Client: The target is phosphoesterase HXTX from Novosphingobium.

Target sequence: MSGPLVLTARLPAALFGQMEGLRRAHYPPERNHVPAHVTLFHALPPSAHGEVQRLAARVCAQTAPPAAQLAGLADLGTGTAVAVHSPALAAVHADLAEALQGLLGLADQGRPRFHVTVQNKVVRSDARALQAALAGRFEGQAFAFAGIDLHALQRLPSGGATWQPVGQWTFRGR

Starting minibinder: MDYRSEFYKDGDKLYLLYQFLLNGLANNRESLREFWEKHFSEVSYEEFKEFLKEFIDLADPFHNVPKIKD

Folding the sequences together gives this model.
């Protein structure tokens, strides 16, 4: 049986490479299990898998790649993220949230704070040091999101679990 | 001892646990012990806490929400 689902927006290749570089340098490797991403919904029930796939496919078929800008650094307390400003992705999120109404937990019911995590689960002084080192570097760079990815927490044959990609769609609309 | 594999057998229970963690301890109506009693009482509370350490690490890649003021 599949576990919880996470829906993410996919970065374009150049930005993805930059964020992956920061993650390789600053995200503890034993905790760096998934590629760089922007989370749309943190937790969807496993029973919603089919509906989420249908919704993601429909939205991507109807939507041009959402324009976005990097908006500086965000403090995660024991980590660092790069903030993302995107009214277009917020509109995508609102459409999906409406269609998924009744299935969203508390963390997914508020206004989204889009970001790319580049460091997490470090001591606070390391987070502060990275934020100081990166200050001013991610202000206003423009990009467009490439698509949407779906991950599910799935049991491994070896007895543990891991996040597995279970769907992806490219923004193809006009 | 393979009590950890028992936790991964039930996707619905994992979803409930994942939601509980996303809410944060201060935002849940239930305490961690009450949540354990309701949903995971087939194992001891100490075994549940050991599993929780592993599960928090596994959930971490998607768990983050930046803090904002107000």
């Amino acid at each position: 049986m599949s576990g919880p689902l996470v829906l993410t927006a996919r970065l374009p290749a150049a930005l993805f490479g930059q964020m992956e570089g920061l993650r390789r340098a600053h995200y503890p490797p034993e905790r760096n299990h998934v590629p760089a991403h922007v989370t749309l919904f943190h937790a969807l029930p496993p029973s919603a898998h089919g509906e989420v796939q249908r919704l993601a496919a429909r939205v991507c078929a109807q939507t041009a790649p959402p324009a976005a800008q990097l908006a500086g650094l965000a403090d995660l307390g024991t980590g660092t993220a790069v903030a993302v400003h995107s009214p277009a992705l917020a509109a995508v999120h609102a459409d999906l949230a409406e269609a998924l109404q009744g299935l969203l937990g508390l963390a997914d019911q508020g206004r989204p704070r889009f970001h790319v995590t580049v460091q997490n689960k470090v001591v606070r002084s390391d987070a502060r040091a990275l934020q100081a080192a990166l200050a001013g570097r991610f202000e206003g760079q423009a990009f467009a999101f490439a698509g949407i990815d779906l991950h599910a927490l799935q049991r491994l044959p070896s007895g543990g679990a891991t996040w597995q990609p279970v769907g992806q769609w490219t923004f193809r609309g006009r | 001892m393979d009590y950890r594999s028992e936790f991964y057998k039930d996707g619905d229970k994992l979803y409930l646990l994942y939601q509980f963690l996303l809410n944060g301890l201060a935002n849940n109506r239930e305490s961690l012990r009450e949540f354990w009693e309701k949903h995971f009482s087939e194992v001891s509370y100490e075994e549940f806490k050991e599993f929780l350490k592993e599960f928090i690490d596994l959930a971490d890649p998607f768990h983050n929400v930046p803090k904002i003021k107000d």

Consultant: All structures and outcomes here are predictions from a structural model, unverified by measurement.

Client: Would swapping the starting design for the G11A+L22K variant improve our hit?

Consultant: No, it's a predicted setback. Both sit in binder helix 2. Position 11 only grazes the target either way, while K22 gives up L22's packing against target H42. Losing that nonpolar contact may be the cost, though neither substitution is isolated.

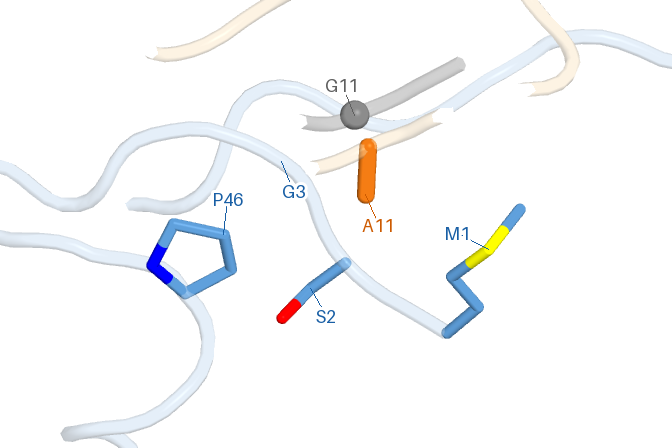
G11A beside target M1, S2, G3 and P46, with the old side chain gray, the new orange and the target blue. In every panel, a dashed line is a polar contact in that particular model; the description keeps to bonds found in a majority of the models.

Client: Does N23F improve affinity?

Consultant: No, predicted affinity drops. In helix 2, N23 rests against target L106; the phenyl ring keeps that contact and adds A107. The contacts don't explain the decline.

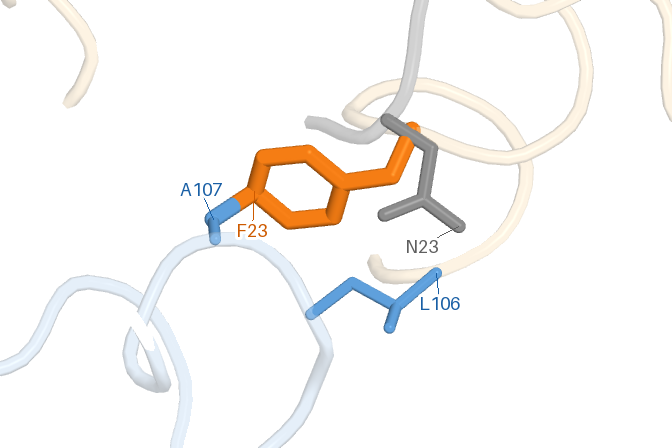
N23F with target L106 and A107.

Client: Categorise S5E: affinity-enhancing, reducing or neutral?

Consultant: Affinity-enhancing, as modelled. S5, in helix 1, hardly reaches target R155. The longer, negatively charged glutamate forms a salt bridge with it, which probably drives the gain. This variant becomes the incumbent, the design to beat.

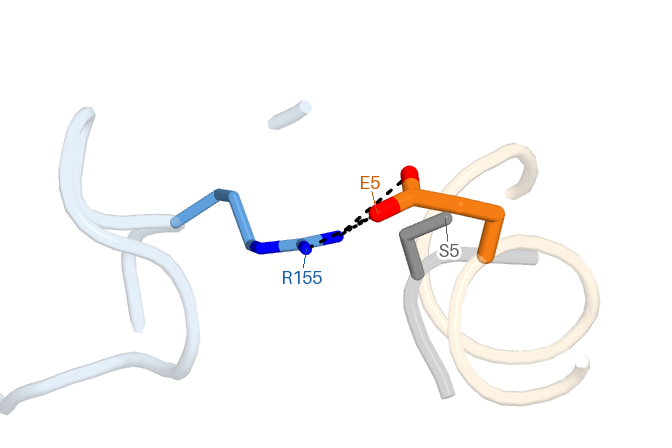
S5E and target R155, with the old binder laid onto the new pose.

Client: Would you expect Y8N+G11P to help the binder engage?

Consultant: No, it should hinder engagement severely, and no reliable binding position emerges. Asparagine removes the helix 1 ring that lies against target M1, R155 and A161, while proline may distort helix 2. Either could be responsible.

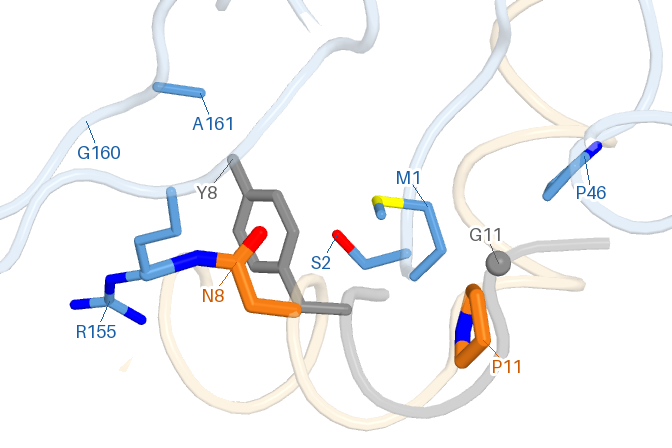
Y8N+G11P with target M1, S2, P46, R155, G160 and A161.

Client: Quick check on Y15S+Y18K: gain, loss or wash?

Consultant: A large predicted loss, with the binder's placement left uncertain. These helix 2 tyrosines together cover target P4, A43 through P46 and W163, and hydrogen-bond to the backbone at A43 and H42. A small polar residue and a charged one probably suit that largely nonpolar surface poorly.

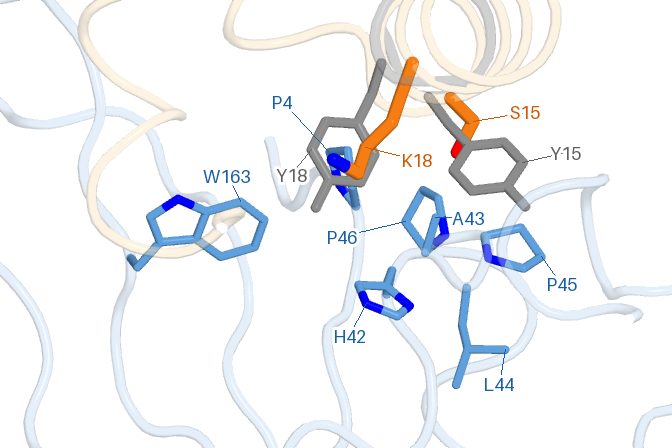
Y15S+Y18K laid onto the earlier design's pose, with target P4, H42 through P46 and W163.

Client: How does Y8S compare with the incumbent?

Consultant: It falls far short in predicted affinity. Serine hydrogen-bonds to target R155 but loses the tyrosine's contacts with M1 and A161. This substitution stands alone, so it suggests that position 8 needs a broad packing surface, which a hydrogen bond cannot replace.

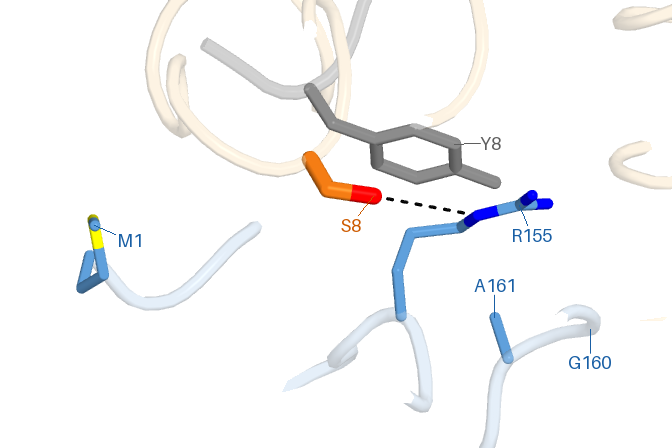
Y8S with target M1, R155, G160 and A161.

Client: Would swapping the incumbent for L22F+K67L be an improvement?

Consultant: No, the prediction is a major setback. F22 leaves target H42 and only brushes A107. Binder loop position 67 goes from no lasting contact to skimming target K121. As with L22K, the H42 contact disappears, hinting that leucine fits best, but both variants carry another substitution.

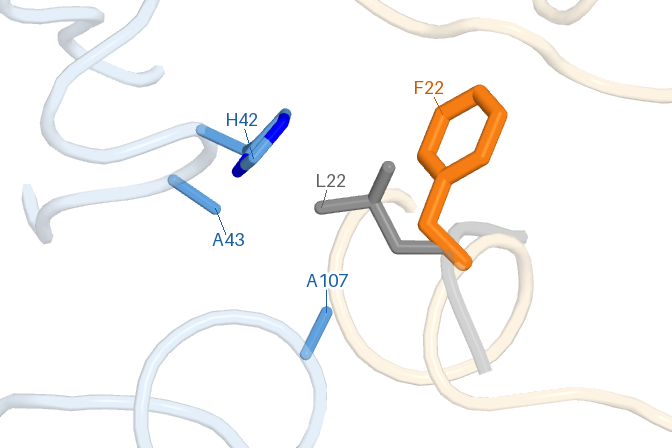
L22F with target H42, A43 and A107.

Client: Tell me whether D12R+F55L improves affinity.

Consultant: No, predicted affinity is steady. In helix 2, R12 loses D12's faint contact with target P46 and S47. In helix 4, the smaller L55 scarcely reaches target L153, where F55 sits snugly. Hydrogen bonds gained and lost elsewhere may balance out. The incumbent stays.

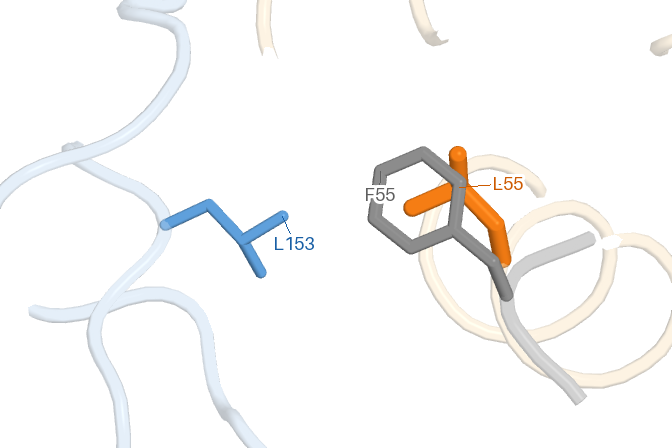
F55L with target L153.

Client: Which category fits Y18M+D60Q?

Consultant: Affinity-neutral in the model, so it isn't kept. Flexible, nonpolar methionine preserves packing with target P4, A43 and W163 but lacks the tyrosine's hydrogen bond to the H42 backbone. In helix 4, Q60 trades a salt bridge with target K121 for hydrogen bonds to Y27 and the R31 backbone, perhaps an even exchange.

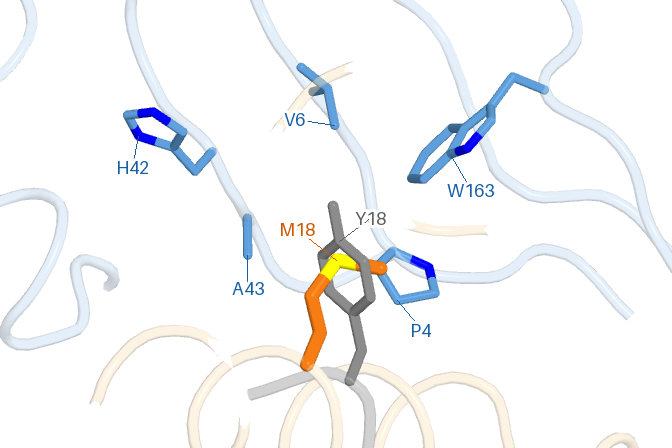
Y18M with target P4, V6, H42, A43 and W163.

Client: Should Y18M+P61Q help engagement?

Consultant: Yes, it should help, and it becomes the incumbent. M18 lies against target A43 and W163. In helix 4, Q61 keeps proline's contacts with target H33 and W163, exchanges V34 for R31, and adds a backbone hydrogen bond to Y27. Unlike proline, glutamine has a backbone NH to donate. That may contribute, although P61Q never appears alone.

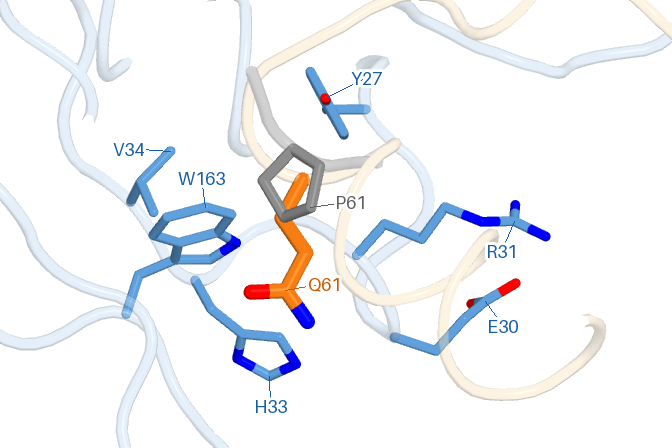
P61Q with target Y27, E30, R31, H33, V34 and W163.

Client: Is K9A a gain, a loss or a wash?

Consultant: A predicted wash, so K9 stays. Lysine and alanine alike only graze target M1, suggesting that this helix 1 side chain contributes little.

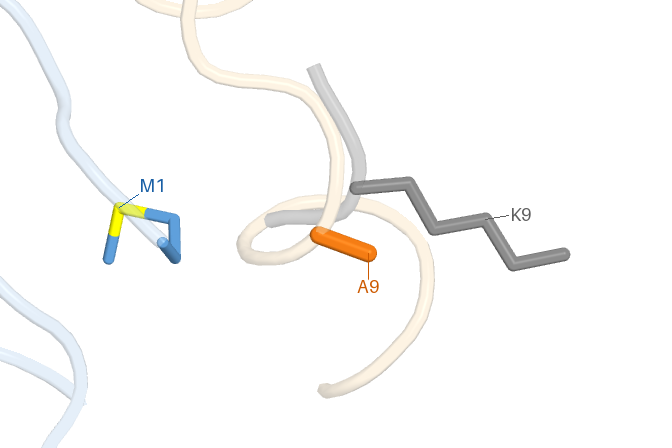
K9A with target M1.

Client: How does E54M+L58I compare with the incumbent?

Consultant: It matches it closely in predicted affinity and isn't adopted. In helix 4, M54 loses a marginal contact with target G160. I58 retains target L153 and the backbone hydrogen bond to W163, while its packing shifts from A161 to W163. Either aliphatic shape seems acceptable there.

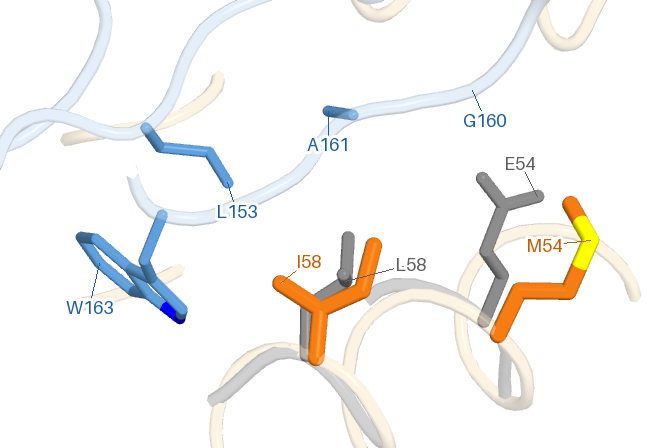
E54M+L58I with target L153, G160, A161 and W163.

Client: Would swapping in N23S+H63S improve our hit?

Consultant: Yes, a predicted improvement, and both are carried forward. S23 still meets target L106. In the loop after helix 4, S63 sheds histidine's contacts with target V6 and H42 but keeps the backbone hydrogen bond to N120. Binder M18 gains target P4, and binder Q19 bonds to the target's L103 backbone. Smaller side chains may let the binder settle differently, but neither substitution can claim the credit.

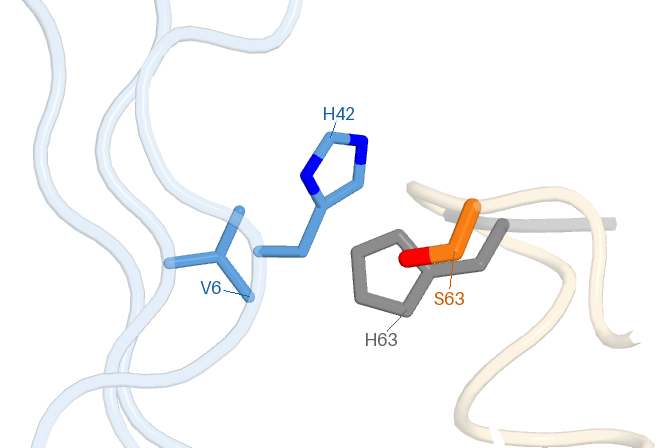
H63S with target V6 and H42.

Client: Does R4K raise affinity?

Consultant: No, computed affinity holds steady, and R4 remains. This helix 1 substitution preserves the positive charge, and neither side chain makes lasting contact with the target.

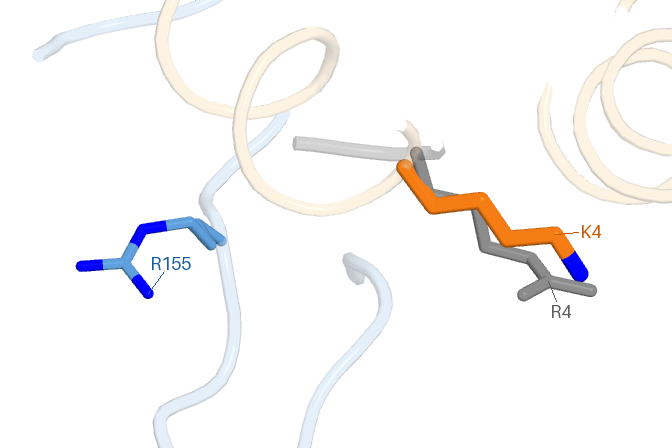
R4K with target R155.

Client: How would you categorise Q19E?

Consultant: Affinity-neutral, by prediction. In helix 2, Q19 touches target G105 and hydrogen-bonds to the L103 backbone. Glutamate loses both and sits near the like charge of target D108. That looks unfavorable, though new contacts elsewhere, such as binder Y15 with target P46, may compensate. Q19 stays.

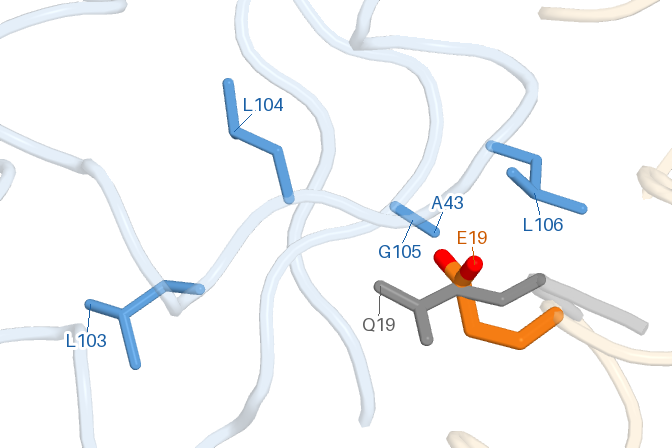
Q19E with target A43 and L103 through L106.

Client: Which design comes out best overall?

Consultant: The one carrying S5E+Y18M+N23S+P61Q+H63S. It is predicted to bind far better than the start, with a confidently modelled interface.

Final sequence: MDYREEFYKDGDKLYLLMQFLLSGLANNRESLREFWEKHFSEVSYEEFKEFLKEFIDLADQFSNVPKIKD

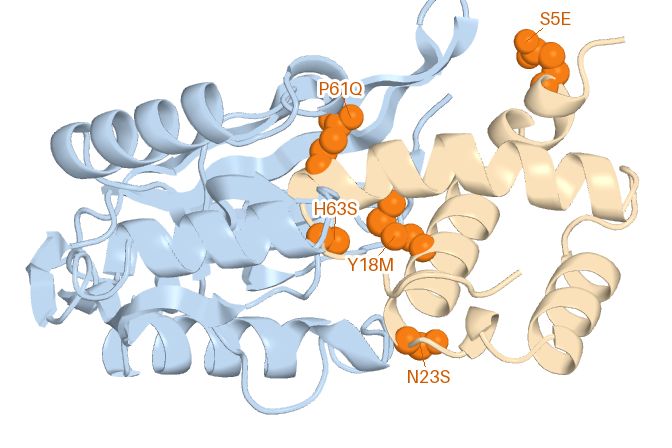
The final complex, with the target pale blue, the binder pale orange and side chains that differ from the start as orange spheres.

Client: What does this target want from a binder?

Consultant: The predictions favor nonpolar packing supported by well-placed charges. In helix 1, that means an acidic residue at 5 facing target R155, with an aromatic at 8. In helix 2, they favor tyrosine at 15 and methionine or tyrosine at 18 over the target's P4, A43 and W163 surface, plus leucine at 22 against target H42.

In helix 4, an aliphatic residue at 58 meets target L153, and binder D57 and D60 pair with target R31 and K121. Binder F62 nestles among target V6, T8, V34, H37, H151 and W163, though no variant probes it or D57. Glutamine at 61 and serines at 23 and 63 are favored in the combinations tried.

The predictions argue against small polar residues at 8 and phenylalanine at 23. On evidence from paired substitutions only, they also discourage removing the bulky packing groups at 15 and 18 together, proline at 11, and lysine or phenylalanine at 22.